A lone tyrosine, set between a threonine and a leucine on a β-strand, was the only aromatic residue in the site this nanobody faced. The target was a DUF5011 domain-containing protein from Algibacter, possibly just one domain of it.

Target sequence: SDAAGNAATQVVRTVNVIPDTTAPVITLNGNATIDLNVGDTYTEQGATATDNIDGDLTASIVIGGVVDTNIGGTYLVTYDVSDAAGNAATQVVRTVNVIPDTTAPVIT

Starting nanobody: QVQLVESGGGLVQAGGSLRLSCTASGYDFSFTIMAWYRQAPGKERELVAAITSGGITGYADSVKGRFTISRDNTKNTVSLQMDSLKPEDTAVYYCNAQGHDPSTRKRLPFWGQGTQVTVSS

The two are predicted to dock like this:
Amino acid sequence: SDAAGNAATQVVRTVNVIPDTTAPVITLNGNATIDLNVGDTYTEQGATATDNIDGDLTASIVIGGVVDTNIGGTYLVTYDVSDAAGNAATQVVRTVNVIPDTTAPVIT
Amino acid sequence: QVQLVESGGGLVQAGGSLRLSCTASGYDFSFTIMAWYRQAPGKERELVAAITSGGITGYADSVKGRFTISRDNTKNTVSLQMDSLKPEDTAVYYCNAQGHDPSTRKRLPFWGQGTQVTVSS
């Protein structure tokens, strides 16, 4: 539209559009909690994401967190995604427990 | 250049409390994970507590119910409130932060230099 308000060329469409407030939903592939022994290999099983408006958003999932299987502890792997409107999914987290071998000597 | 600076360590009696703090500077993106690790003399390093950018936490079994991790995403600061301290909590505690570069999808770990916590009986 131009600033002069040219009525013949400006089309103003008032649409009763309900804003997209529905966030995508992330679903983990595999178990939400994984137990490993120190030295095991962690294999990322991924997740899927769907949105009522944008459909399949799986390729857009951002995976965060590094599991270092050489260091015992409880690791968190994060899965985040936003739809085209910027609505962020509730963050999903996979818990990866790396369990030390209690029979191994501790070396300094 | 990313720098993580720990503070709050020291000497404390068993049953006492300490609060560790770590502030990251020089990083343009939010960290996906901030965490505390520890290493006692003669022991392997262990992950003590972690917190996601979304506030979800995880703890080692040995510290559950005694330690509380929290973060301030606007200041890139992570804290560890350590209550009911035991001599076995004696260790060097290390701040860890993991970034994510959206353009490369590269996960970028950063480490502090560590702060000593000593719990006397």

Every structure here was predicted and every statement about binding was inferred from those models, with nothing measured. Numbering runs sequentially along each chain, without an antibody scheme. Mutations were always in the nanobody, and each step was compared with the incumbent, the best design up to then.

The first step made p.Gly58Phe and p.Tyr59Gln in CDR2. Gly58 grazed target Thr74 and Leu76, either side of that tyrosine, while Tyr59 made a backbone hydrogen bond to Thr74. The variant was predicted to bind far more weakly and could not be placed reliably. A phenyl ring may not have fitted so near the strand.

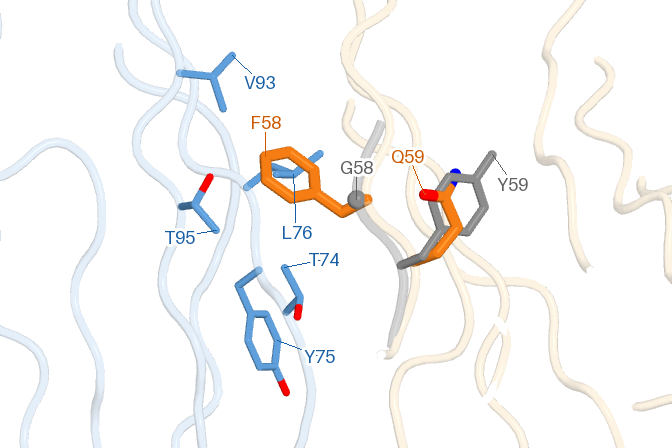
p.Gly58Phe and p.Tyr59Gln laid onto the earlier pose near target Thr74, Tyr75 and Leu76, with old side chains gray, new ones orange and target residues blue. In every panel, a dashed line is a polar contact in that particular model; a bond that most other predictions lack is treated as absent in the text.

Next, p.Gly58Ala added just a methyl beside that strand, and p.Arg105Gln replaced a CDR3 arginine that brushed target Ala59 and Ile61. The calculation strongly disfavored the pair. Ala58 packed on Thr74 and Leu76, but Gln105 had no lasting partner, and nanobody Thr32, Gln98 and Arg107 lost contacts along target residues 63 to 66. Even a methyl may have disturbed the seating.

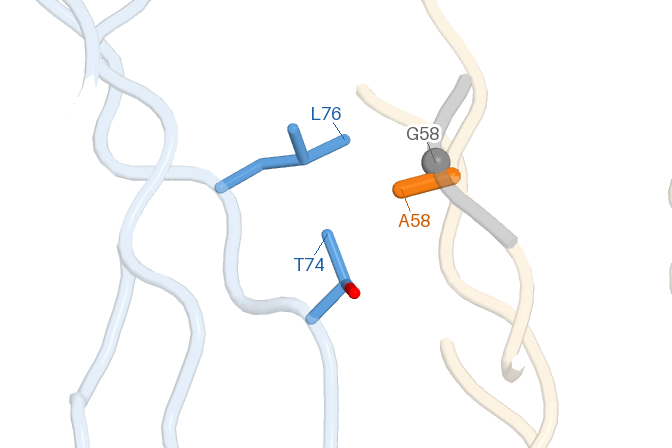
p.Gly58Ala beside target Thr74 and Leu76.

The third step combined p.Ser53Lys, at a CDR2 serine just reaching target Gln91, with p.Arg107Ser. Arg107 had hydrogen-bonded to the backbone of target Ile63 and Gly65 and packed on Ile63 and Val66. The modelled interaction got weaker. Lys53 found no regular partner and Ser107 only skimmed Gly64 and Gly65, probably too short to replace arginine.

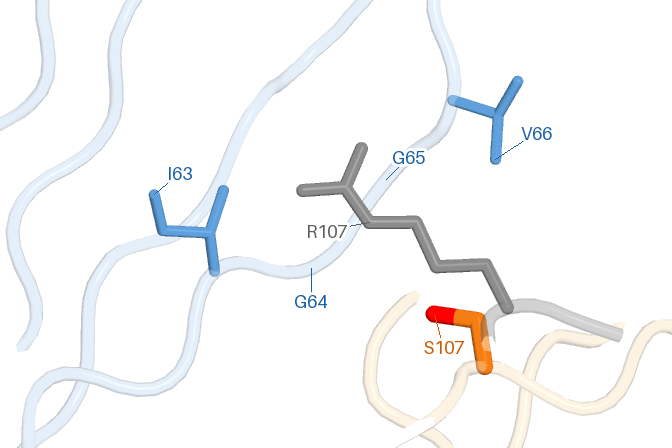
p.Arg107Ser with target Ile63 through Val66.

Then p.Arg107Asn replaced the same backbone-binding arginine, while p.Ile56Tyr changed a CDR2 residue resting on target Val93. This was predicted to be highly deleterious. No dependable pose emerged, so the cost of losing arginine's reach could not be separated from that of tyrosine's bulk.

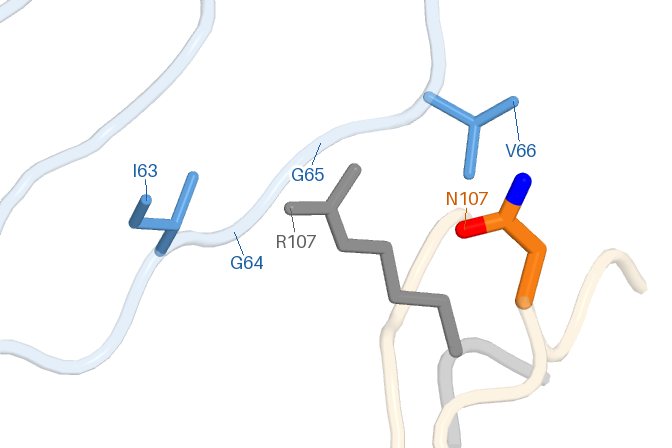
p.Arg107Asn laid onto the earlier pose near target Ile63 through Val66.

Step five paired p.Gly58Met, facing target Thr74 and Leu76, with p.Arg107Phe at the Ile63 to Val66 stretch. Predicted binding was much weaker and the placement uncertain. Phenylalanine could not donate arginine's hydrogen bonds, and methionine may have crowded the strand.

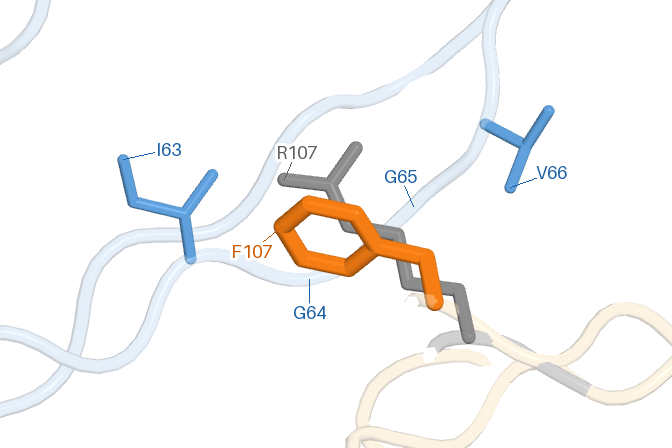
p.Arg107Phe with target Ile63 through Val66.

In CDR1, p.Thr32Met lengthened a residue lying against target Gly64, and p.Gly58Phe accompanied it beside Thr74 and Leu76. The combination was computed to be very unfavorable, with no convincing pose. Both mutations added bulk where space was perhaps scarce.

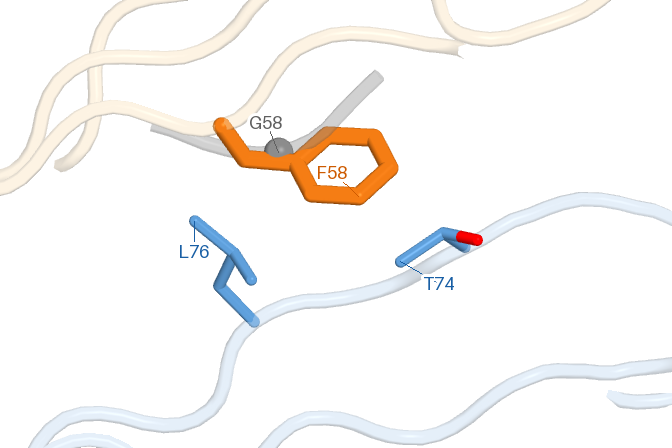
p.Gly58Phe beside target Thr74 and Leu76.

Step seven set p.Gly58Phe, at that same light contact, alongside p.Ile56Ala, which trimmed the side chain on target Val93. The modelled interaction weakened sharply, and the pose was again unresolved. Shrinking a neighbor apparently did not make room for the ring.

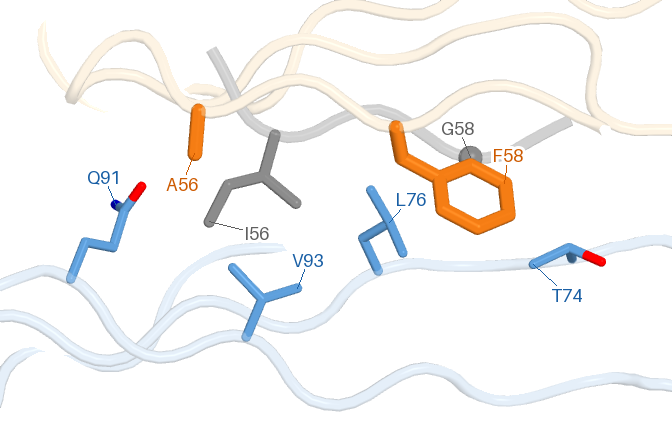
p.Ile56Ala and p.Gly58Phe with target Thr74, Leu76, Gln91 and Val93.

The following step made p.Thr52Ile and p.Tyr59Val in CDR2. Thr52 had packed on target Leu76 and Thr78 and hydrogen-bonded to Gln91, while Tyr59 held Thr74 through its backbone. The variant was predicted to bind more weakly. Val59 kept a backbone bond, but Ile52, lacking a hydroxyl, settled on Val93. The pose shifted, taking framework Tyr37 and Arg45 off target Ile71, and the new contacts seemingly did not compensate.

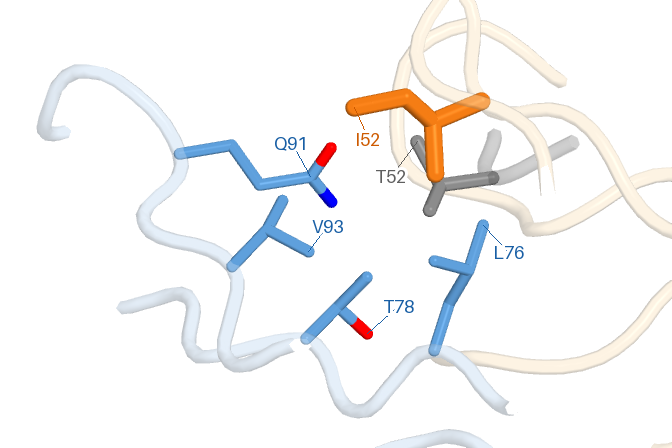
p.Thr52Ile with target Leu76, Thr78, Gln91 and Val93.

Two light contacts were changed next, by p.Ser53Asn near target Gln91 and p.Gly58Leu near Thr74 and Leu76. These were heavily disfavored by the calculation. Asn53 hydrogen-bonded to Gln91 and Leu58 packed on both its neighbors, yet the nanobody moved, and framework Leu47 lost its backbone bond to target Gly72. Leucine may have acted as a wedge.

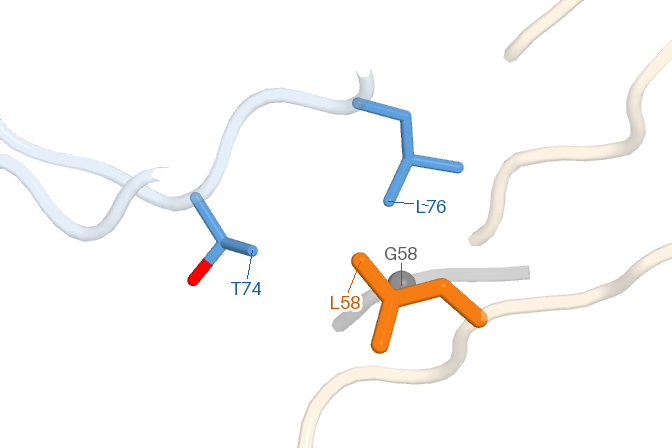
p.Gly58Leu beside target Thr74 and Leu76.

Step ten introduced p.Thr57Tyr, at a CDR2 residue skimming target Leu76, and p.His100Gln, at a CDR3 ring resting on Val62. The modelled interaction became weaker. Tyr57 still only skimmed Leu76, Gln100 made no persistent contact, and nanobody Arg107 left target Val66. A flexible amide probably covered valine less well than a ring.

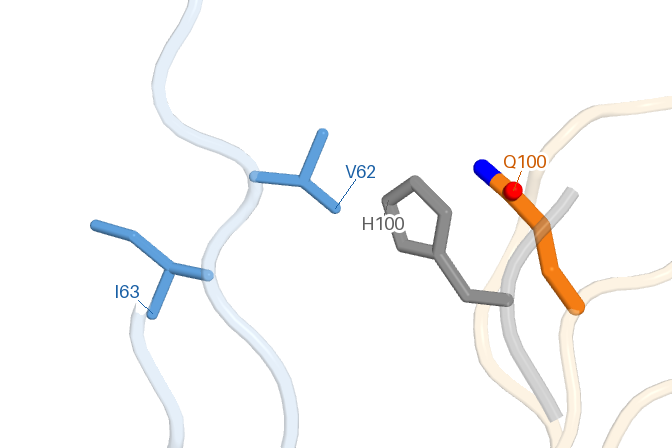
p.His100Gln near target Val62 and Ile63.

Both mutations of step eleven lay in CDR1: p.Phe29Gly removed a ring with no regular target contact, and p.Ile33Leu reshaped a side chain packed on target Leu76. This design was predicted to bind more tightly and became the incumbent. Gly29 stayed clear, while Leu33 lay on Thr78 in a shifted pose. Nanobody Thr32 left target Gly64 for Asp80 and a backbone hydrogen bond to Gln91, Thr52 reached Val93, and the framework released Ile71. A more flexible loop or leucine's different branching could have allowed this reseating.

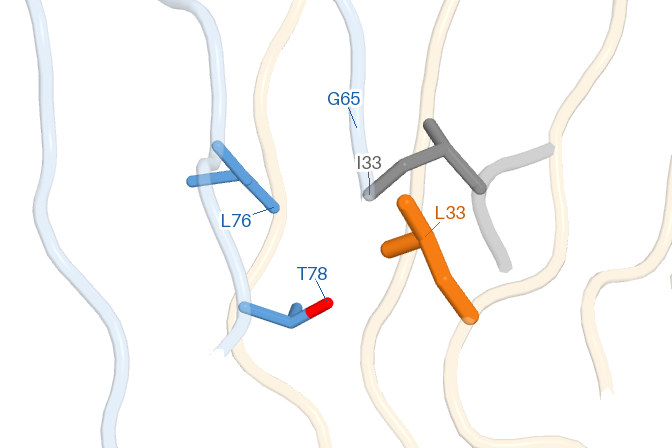
p.Ile33Leu with target Gly65, Leu76 and Thr78.

On that background came p.Gly58His, still facing target Thr74 and Leu76, and p.Tyr59Phe, whose backbone paired with that of Thr74. They were predicted to be severely deleterious, and no trustworthy pose resulted. Since Tyr59 lost only a hydroxyl, histidine's bulk seemed the likelier cause.

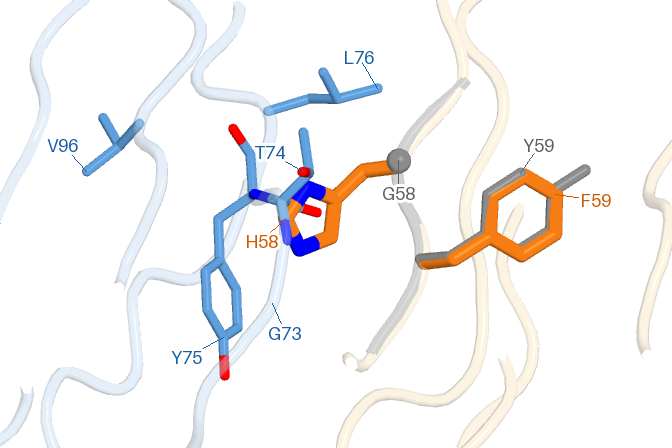
p.Gly58His and p.Tyr59Phe laid onto the earlier pose near target Gly73 through Leu76.

Next, p.Leu33Glu put a charge into the contact with target Thr78, and p.Lys106Arg altered a CDR3 residue brushing Val62. The result was computed to be unfavorable. Glu33 only grazed Gly65, Leu76 and Thr78, Arg106 had no consistent partner, and nanobody His100 came off Val62. A carboxylate probably suited this uncharged patch poorly.

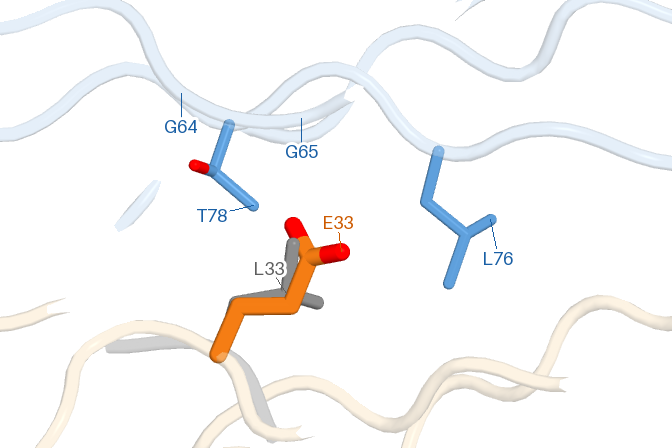
p.Leu33Glu with target Gly64, Gly65, Leu76 and Thr78.

Step fourteen joined p.Thr52Ser, removing a methyl from the residue on target Val93, to p.Gly58Tyr beside Thr74 and Leu76. Much weaker binding was predicted, without a settled pose. Lost packing and added crowding were both plausible.

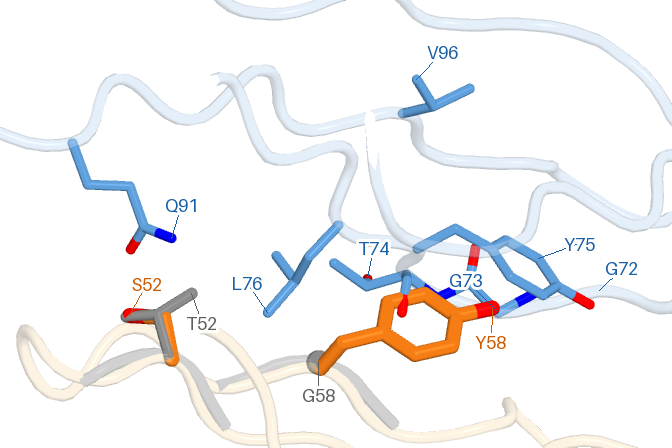
p.Thr52Ser and p.Gly58Tyr laid onto the earlier pose near target Gly72 through Leu76 and Gln91.

Small polar residues followed, with p.Gly58Ser and p.Tyr59Asn at the two positions running alongside target Thr74. The calculation disfavored them by a wide margin. Ser58 packed on Thr74 and Leu76 and hydrogen-bonded to the Thr74 backbone, Asn59 kept the backbone pairing, and framework Lys64 lost its hydrogen bond to Thr74. These contacts hardly explained so large a drop.

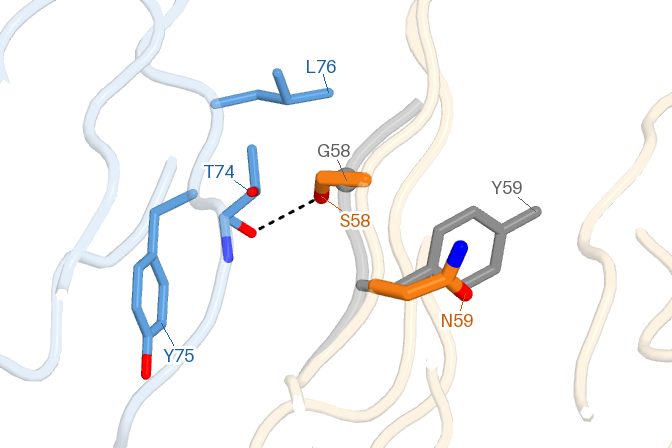
p.Gly58Ser and p.Tyr59Asn with target Thr74, Tyr75 and Leu76.

The same two neighbors of target Thr74 then received p.Gly58Trp and p.Tyr59His. The modelled interaction got far weaker and the arrangement could not be defined. An indole was presumably too large for a space that glycine had occupied.

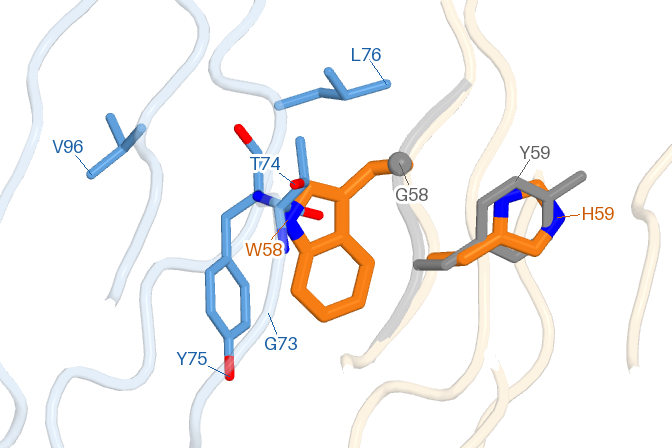
p.Gly58Trp and p.Tyr59His laid onto the earlier pose near target Gly73 through Leu76.

In CDR3, p.Gln98Glu changed a residue hydrogen-bonded to the backbone of target Gly65, and p.His100Phe replaced the ring on Val62. The pair was favored by the calculation and carried forward. Glu98 retained the bond, while Phe100 spread across Val62, Asp80, Val81 and Ser82. Nearby, nanobody Pro102 gained a backbone hydrogen bond to Ser82 and packed on Gly86. The larger, nonpolar ring plausibly drove the gain, though it was never tested alone.

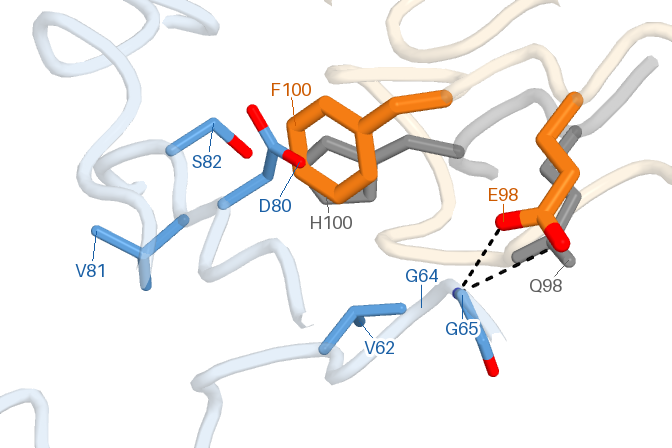
p.His100Phe and p.Gln98Glu with target Val62, Gly64, Gly65 and Asp80 through Ser82.

That design was the best overall, carrying p.Phe29Gly, p.Ile33Leu, p.Gln98Glu and p.His100Phe. It was predicted to bind far more tightly than the start, through a confidently modelled interface.

Final nanobody: QVQLVESGGGLVQAGGSLRLSCTASGYDGSFTLMAWYRQAPGKERELVAAITSGGITGYADSVKGRFTISRDNTKNTVSLQMDSLKPEDTAVYYCNAEGFDPSTRKRLPFWGQGTQVTVSS

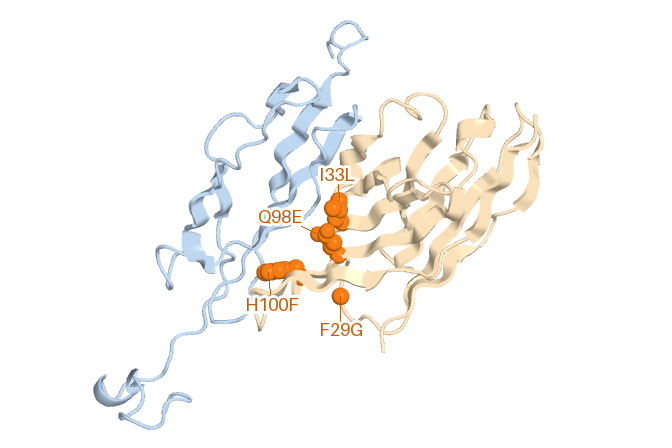
The final complex, with the target pale blue, the nanobody pale orange and side chains that differ from the start as orange spheres.

The predictions favored a binder lying close along the target's Gly72 to Leu76 stretch. Nanobody Tyr59 and Asp61 paired their backbones with Thr74 and Gly72, Lys64 hydrogen-bonded to Thr74, and Leu47 covered Tyr75. Compact, uncharged side chains served the middle of the site: Thr32 on target Asp80, Leu33 on Thr78, and Thr52 and Ile56 on Val93, with Ile56 also on Leu76. In CDR3, the models preferred a nonpolar ring at position 100 over target Val62 and Asp80 to Ser82, supported by Glu98 at Gly65, Pro102 at Ser82, Arg105 at Ser60 and Ser82, and Arg107 on Val62.

The calculations argued against variants with a charge at position 33, an amide at 100, or a replacement for Thr52, Ile56 or Arg107, although each change came with a second mutation. Above all, they favored keeping glycine at position 58, since every variant with a side chain there, even alanine or serine, was predicted to bind far more weakly.